Nanobody variants against ribosomal protein uL22

The target is large ribosomal subunit protein uL22: MQAKAILRHTPTSPRKMRLVAGLVRGKRVDQAKAILHNSTKSASRNVMVTLKSAVANWSQLNPDERLNDNELFVKAIFVDEGPSLKRLLPAPMGRAYRIRKRSNHLTIVVDKVENKVTK

The starting binder is this nanobody: EVQLVESGGGVVQPGGSLRLSCAASGFTLSKWDMYWYRQAAGIERELIASIYPDGSTQYVDSVKGRFTISRDNSENTMYLQMNSLRAEDTGLYYCAAGRYDPSRSKLYRYWGQGTLVTVSS

Predicted starting complex, target first:
């Protein structure tokens, strides 16, 4: 059974999150952890935490299987924009401000690697 | 139709050298993640070296400086040069290839059959 984790309401921009997501998409968990550990991008911490949660969830969903990080892979990773709050705040003396608050949700799905023997 | 065939294993004295080969067919080797694994008796198969399409490599600490992974794209063949061999390097050596299939959302790992390396006096 595949497993999912979601990090909700992150303050990191969707663009920065998607750049990091692309680095690990389709990678084994051990490779993904190495990539994220060596990355200097600020979004890497959020992706690492979410990846660890997805792996932990996999173990809970599959209690009879014990798989190492080299036996699981990032099956899907994506960033959804949450609701945008566009708010007109009346200022003293009649000035209006526009404030946009973005919530981003990072989703990671992990599943086990399919082993094939050639011949 | 993916095939991986290892060769070059044998018996060698400590401090010696061997060069393993992994001939690939059914895919372009330089476009896939390629790996060497080894398995000593009674131990699970362990990753020891990787080479990626961009040419970057990784090694586990126990082989760094002694082993070199490389490939020859014209021969569609990957190599492992093993120097300064030790008794603990004895085991079956497997090449492996990784392919992500986005249409099925699956990561496949293909394995060769292995070649035996024995380091003994």
């Amino acid at each position: 059974m595949q497993a999912k984790a979601i990090l909700r309401h992150t303050p990191t921009s969707p663009r920065k999150m998607r750049l990091v997501a692309g680095l690990v998409r389709g990678k084994r968990v051990d490779q993904a952890k190495a990539i994220l550990h060596n990355s200097t991008k600020s979004a890497s911490r959020n992706v690492m935490v979410t990846l660890k949660s997805a792996v932990a969830n996999w173990s809970q969903l599959n209690p009879d299987e014990r798989l190492n990080d080299n036996e699981l892979f990032v099956k899907a990773i994506f960033v959804d924009e949450g609701p945008s709050l566009k708010r007109l705040l009346p200022a003293p003396m009649g000035r209006a401000y526009r404030i946009r608050k973005r919530s981003n949700h990072l989703t990671i799905v992990v599943d086990k690697v399919e082993n094939k023997v050639t011949k | 139709e993916v095939q991986l065939v290892e060769s070059g294993g044998g018996v060698v004295q400590p401090g010696g050298s061997l060069r393993l080969s992994c001939a690939a067919s059914g895919f372009t080797l330089s476009k896939w993640d390629m790996y060497w694994y080894r398995q000593a008796a009674g131990i699970e198969r362990e990753l020891i070296a990787s080479i990626y399409p961009d040419g970057s490599t990784q090694y586990v600490d126990s082989v760094k400086g002694r082993f070199t992974i490389s490939r020859d794209n014209s021969e569609n063949t990957m190599y492992l040069q093993m120097n300064s061999l030790r008794a603990e390097d004895t085991g079956l050596y497997y090449c492996a290839a990784g392919r992500y299939d986005p249409s099925r959302s699956k990561l496949y790992r293909y394995w060769g059959q292995g070649t035996l390396v024995t380091v003994s006096s």

The target site spans strand residues F73, K75 and E114 to K116, helix residues including D30, Q31 and N70, and loop residues including G26, R28, V113 and T118. The binder's CDR3 loop and the framework just after it pair backbone to backbone with target E114, K116 and T118, while CDR1 and CDR2 meet target R28 and Q31.

Every structure and outcome here reflects a computer model's view of the interface, not a laboratory measurement. Each candidate is made from the parent, the best design so far, and compared with it. Numbering is sequential along each chain, with no antibody scheme, and residues are the binder's unless marked as the target's.

1. What does D33P in CDR1 do? Result: predicted affinity decreases sharply. D33 only grazes target Q31, yet the candidate cannot be placed reliably on the target. So faint a contact explains little, though proline may distort the loop.

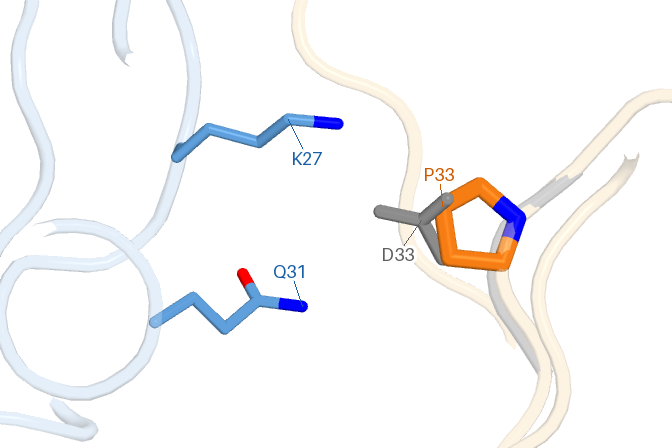
D33P is laid onto the parent's pose near target K27 and Q31, with the old side chain gray, the new one orange and target residues blue. These views use one predicted model apiece and draw its polar contacts as dashes; the discussion ignores those that don't recur across predictions.

2. How do Y100W and S105R fare together in CDR3? Result: predicted affinity decreases. In the parent, Y100 rests against target G26 and F73, and S105 against target K75. The candidate's binding mode is uncertain. A larger ring may fit poorly, or arginine may repel the lysine, but the effects cannot be separated.

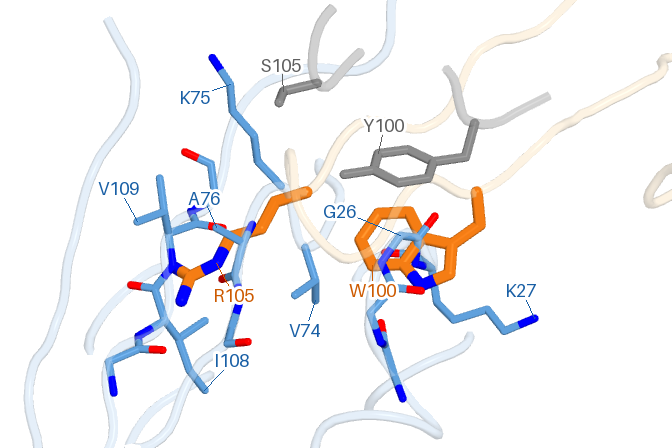
Y100W and S105R are laid onto the parent's pose near target G26, K75 and their neighbors.

3. What about P53R in CDR2 with R109D in CDR3? Result: predicted affinity increases, and both mutations carry forward. Position 53 makes no lasting contact before or after. R109 holds a positive charge near target R28, whereas D109 forms a salt bridge with it and keeps the backbone hydrogen bonds to target E114 and K116. Elsewhere, D33 gains a salt bridge to target K27 and Y37 a hydrogen bond to target D30, while Y35 and W111 lose hydrogen bonds. Relief of repulsion is a plausible cause, although neither mutation is tested alone.

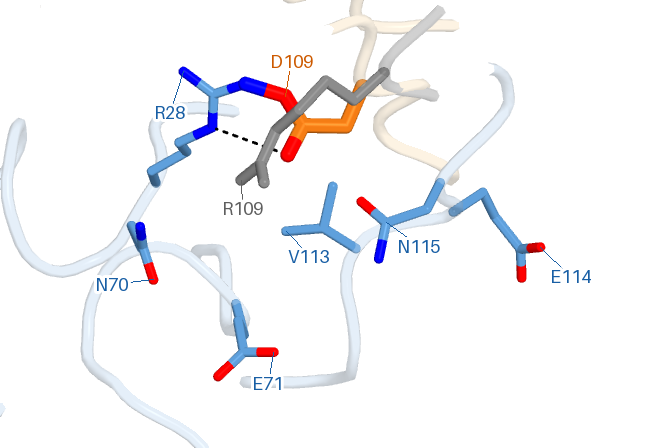
R109D is shown with target R28, N70 and V113 to N115.

4. Does S105N in CDR3 make a difference? Result: predicted affinity is essentially unchanged, so the parent stays. Asparagine touches target K75 as serine does, and Q58 picks up a contact with target N38. Either small, neutral polar side chain seems acceptable here.

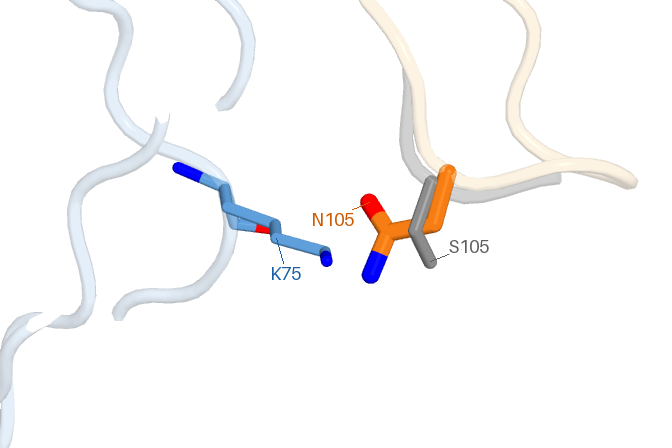
S105N is shown beside target K75.

5. What happens when D109N removes a charge from CDR3? Result: predicted affinity increases, making this the new parent. The salt bridge gives way to hydrogen bonds with target R28, target N115 and the backbone of target N70. Backbone pairing persists, and Y37 gains a hydrogen bond to target R28. An amide both donates and accepts hydrogen bonds, which may suit this polar spot better than a carboxylate that only accepts.

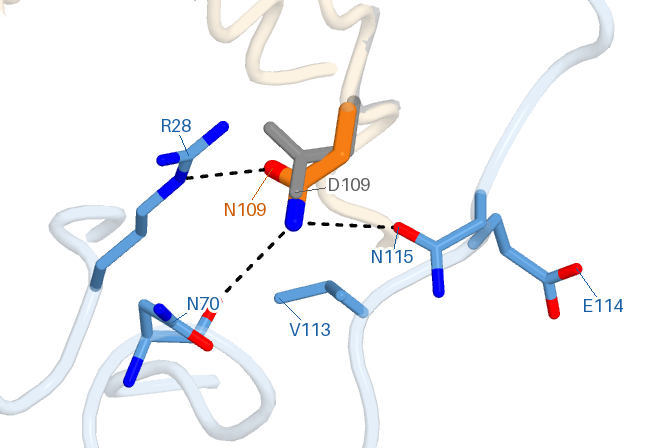
D109N is shown among target R28, N70 and V113 to N115.

6. How does the interface respond to Y35W in CDR1 plus N109W? Result: there is a large decrease in predicted affinity. The parent's Y35 lies against target R28 and Q31, and N109 also engages that arginine. No dependable arrangement emerges for the candidate, perhaps because one or both tryptophans crowd this area.

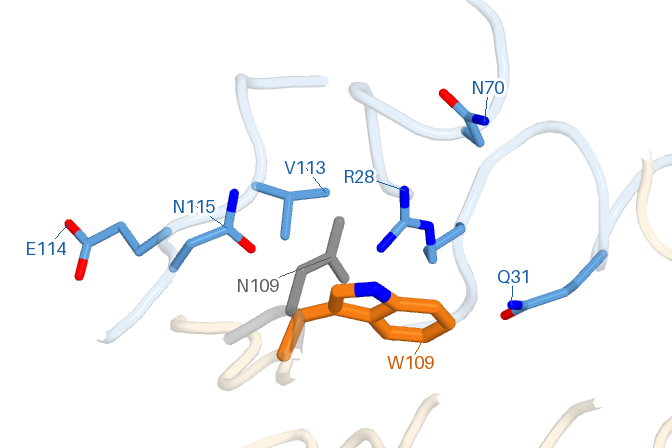
N109W is shown with target R28, Q31, N70 and N115.

7. What comes of pairing D33F with N109L? Result: predicted affinity decreases steeply. Phenylalanine cannot make D33's salt bridge to target K27, leucine cannot make N109's side-chain hydrogen bonds, and the modelled complex becomes uncertain. Either loss of polarity could be responsible.

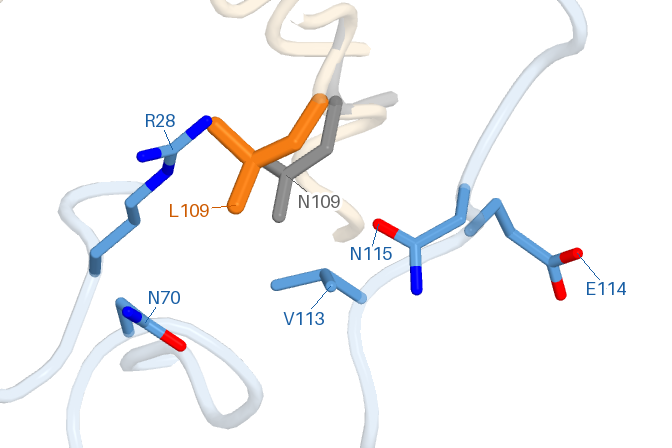
N109L is laid onto the parent's pose near target R28, N70 and N115.

8. And D33T together with Y59H in CDR2? Result: predicted affinity decreases greatly. Threonine removes the charge facing target K27, while Y59 only brushes target N38 to begin with. That makes position 33 the likelier cause, but a double mutation with no trustworthy structure cannot settle it.

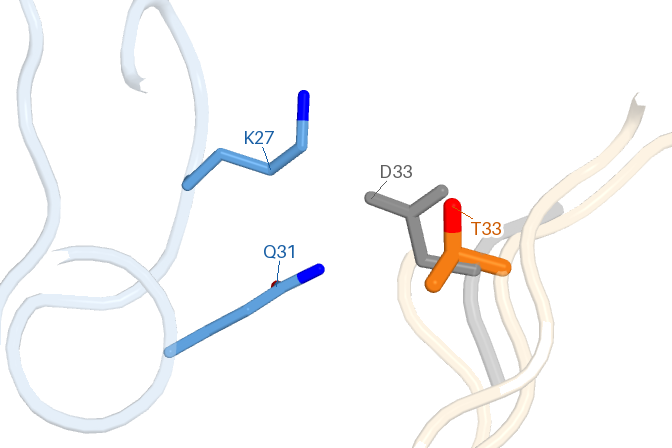
D33T is shown with target K27 and Q31.

9. What is the effect of Y108N in CDR3? Result: a large decrease in predicted affinity follows. Y108 lies across target E114 and K116, and without it the binder has no clear placement. The ring probably covers the carbon stems of these long side chains as asparagine cannot.

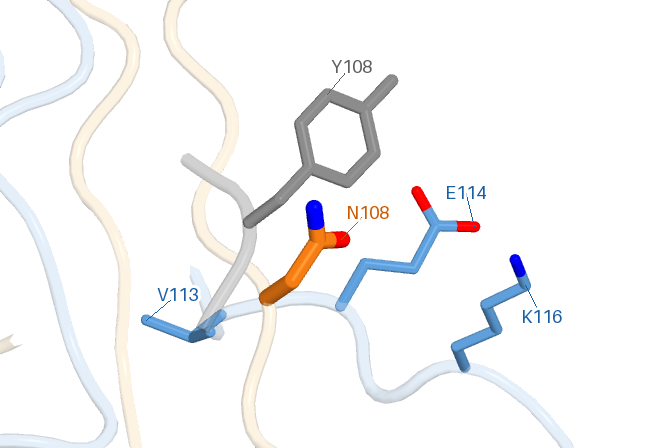
Y108N is shown with target V113, E114 and K116.

10. How do Q58W in CDR2 and S105V compare with the parent? Result: predicted affinity decreases sharply. Q58 contacts target I35 and hydrogen-bonds to target N38, whereas W58 leans on target A34 instead. V105 still touches target K75. The lost hydrogen bond may matter, though valine could share the blame.

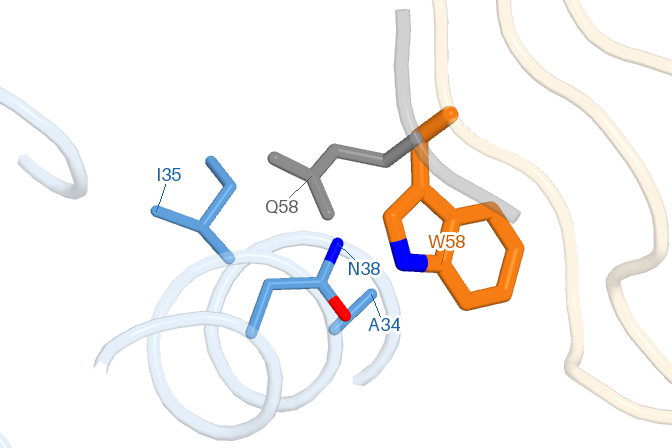
Q58W is shown with target A34, I35 and N38.

11. What does N109Y do on its own? Result: predicted affinity decreases by a wide margin. N109's hydrogen bonds to target R28, N70 and N115 give way to a complex too uncertain to interpret. Tyrosine is probably too bulky and rigid to stand in for the amide.

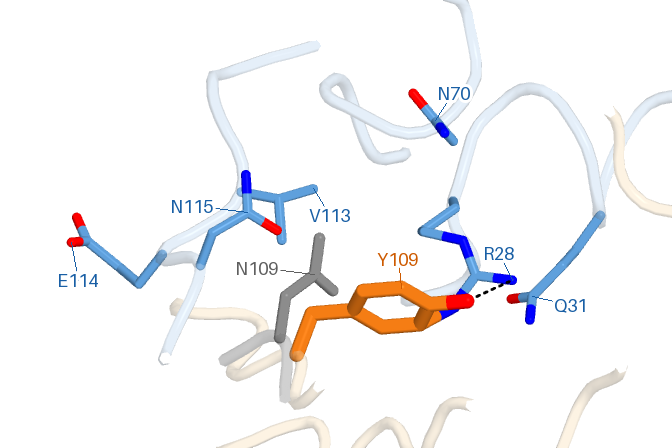
N109Y is shown with target R28, Q31, N70 and N115.

12. Does removing a hydroxyl through Y59F matter? Result: predicted affinity holds about level, and the parent is kept. Both rings merely skim target N38, so the hydroxyl appears to contribute little.

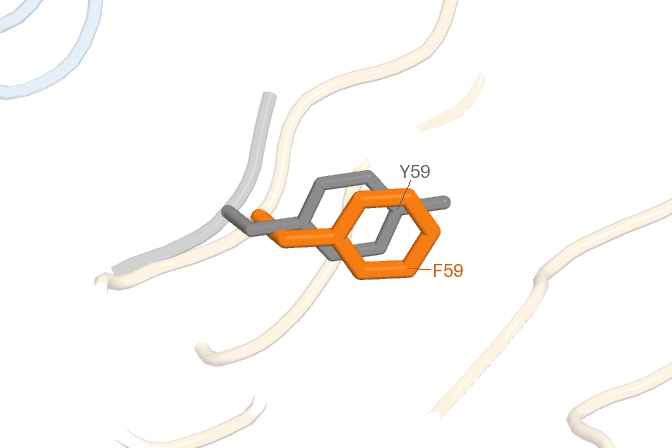
Y59F is shown with no target residue near enough to draw.

13. What follows from Y108R and Y110Q in CDR3? Result: predicted affinity decreases greatly. The parent's tyrosines line target E114, K116 and T118, while the candidate finds no convincing fit. Arginine could in principle pair with the glutamate, but any such benefit seems outweighed by losing the rings.

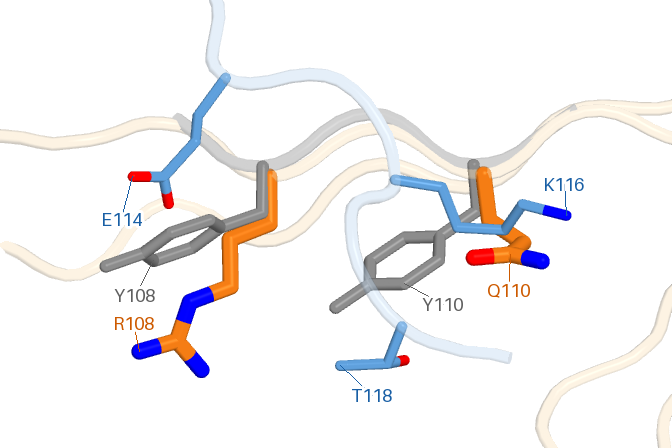
Y108R and Y110Q are shown with target E114, K116 and T118.

14. What if D33W accompanies N109R, which restores the starting arginine? Result: the decrease in predicted affinity is large. The candidate has no reliable pose. It gives up the acid facing target K27 and probably returns a positive charge near target R28, and either could be costly.

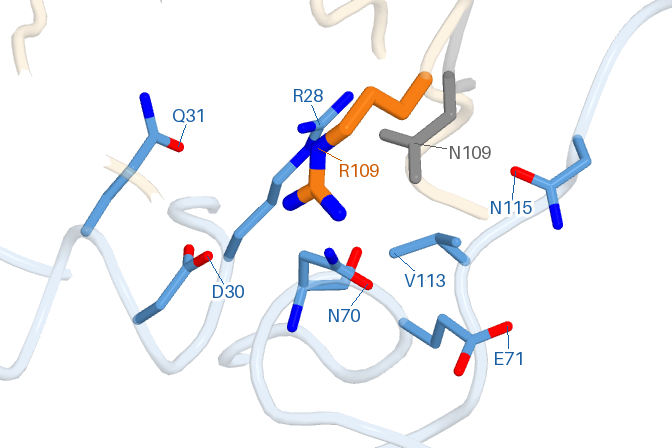
N109R is laid onto the parent's pose near target R28, D30, N70 and N115.

15. How does D33W fare alone? Result: predicted affinity decreases steeply. Even with N109 intact, replacing the aspartate that pairs with target K27 leaves the binding mode unresolved. Candidate 1 suffers without that salt bridge to lose, so size or loop shape may matter as well as charge.

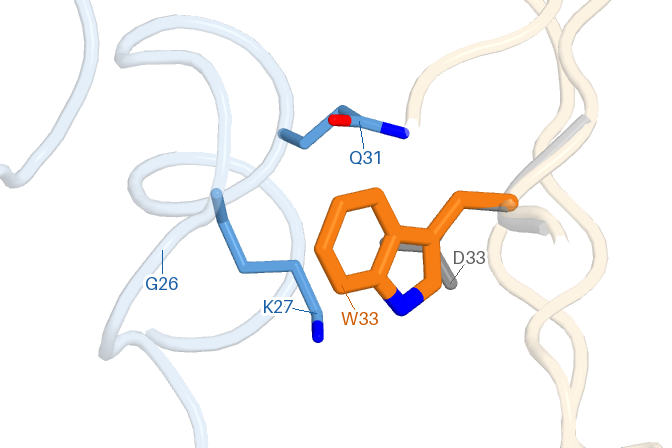
D33W is laid onto the parent's pose near target G26, K27 and Q31.

16. What does an acid in CDR3, S105D, bring? Result: predicted affinity decreases sharply. S105 touches target K75, so a salt bridge might be expected, yet the candidate cannot be positioned with confidence. The contacts do not explain this, although the tolerance of similarly sized asparagine points to the charge.

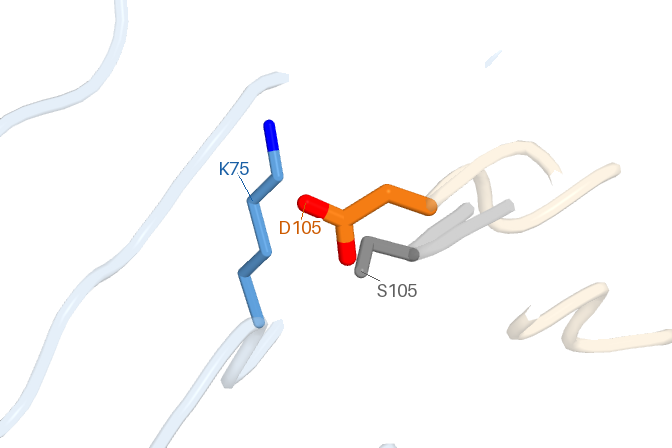
S105D is shown beside target K75.

17. How does Y100L change things? Result: predicted affinity decreases. Leucine keeps the contact with target F73 but loses target G26, and K106 no longer nestles against target E114. The longer, flatter tyrosine seems to cover this patch more fully.

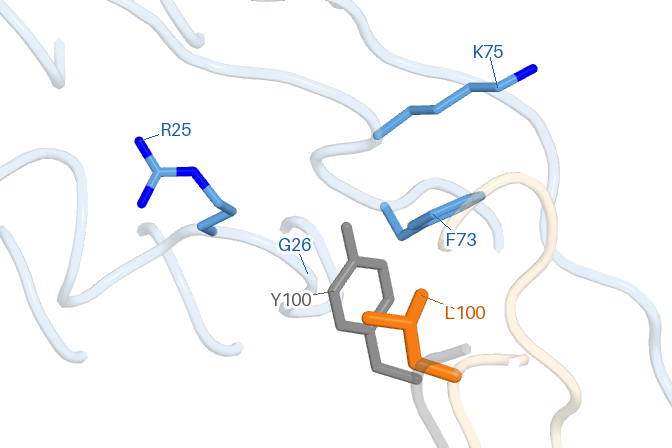
Y100L is shown with target R25, G26, F73 and K75.

18. What about Y108Q? Result: predicted affinity decreases greatly. Glutamine still meets target E114 but misses target K116, and a new hydrogen bond from Q58 to the backbone of target I35 does not compensate. As in candidate 9, the ring's breadth appears important.

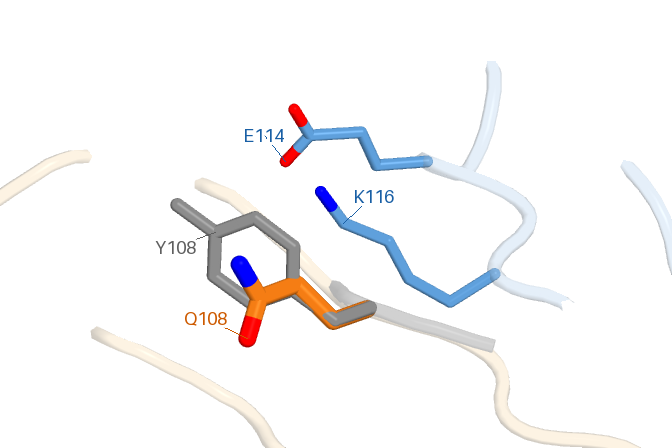
Y108Q is shown with target E114 and K116.

19. What does Y35R in CDR1 do? Result: predicted affinity increases, and the candidate becomes the parent. Y35 contacts target R28 and Q31; R35 stays against target R28, despite their like charges, and forms a salt bridge with target D30. Framework Y37 shifts its hydrogen bonding from target R28 and D30 to target N70, which L47 now touches. W111 gains contact with target N115, while D33 loses its salt bridge. The new ion pair and framework contacts plausibly outweigh the costs.

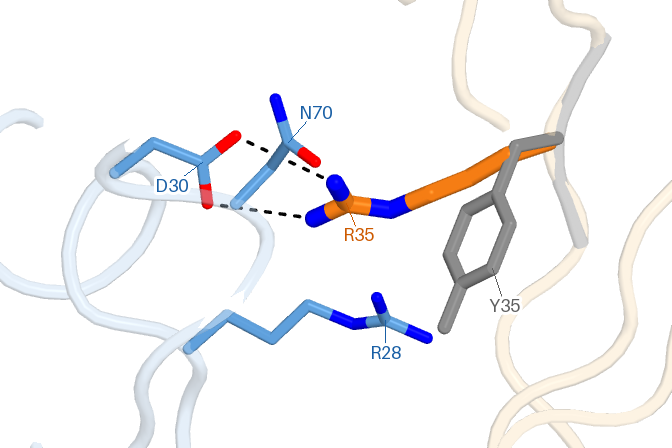
Y35R is shown near target R28, D30 and N70, with the old binder laid onto the new pose.

The best design overall is candidate 19, carrying Y35R, P53R and R109N relative to the start, with far higher predicted affinity and a confidently modelled interface: EVQLVESGGGVVQPGGSLRLSCAASGFTLSKWDMRWYRQAAGIERELIASIYRDGSTQYVDSVKGRFTISRDNSENTMYLQMNSLRAEDTGLYYCAAGRYDPSRSKLYNYWGQGTLVTVSS

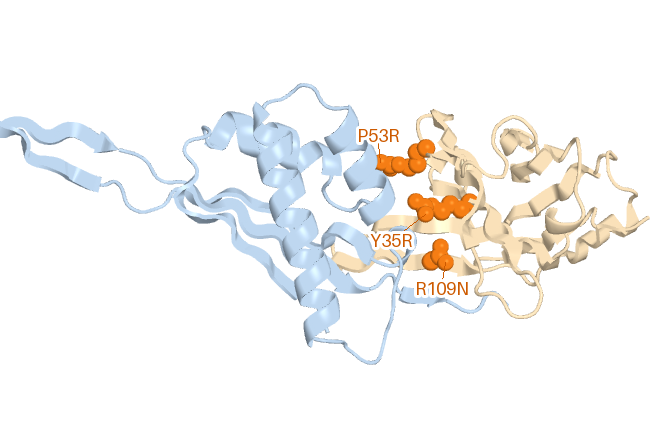
The final complex is shown with the target pale blue, the binder pale orange and side chains that differ from the start as orange spheres.

The predictions favor a binder whose CDR3 pairs with the target backbone at E114 and K116, supported by L107 against target F73 and V113, K106 bridging to target E114, and W111 against target N115. They favor tyrosine at 100 and especially 108, with Y110 continuing the aromatic cover. Near target R28, they prefer a compact amide at 109 and an arginine at 35 that reaches target D30. Position 105 suits serine or asparagine, and 33 is best left as aspartate, even though its salt bridge comes and goes.

They disfavor proline or tryptophan at 33, aspartate at 105, amides in place of Y108, and tyrosine or, less certainly, arginine at 109. Nearby charge alone is a poor guide on this surface, where reach, shape and hydrogen-bond geometry appear to count as well.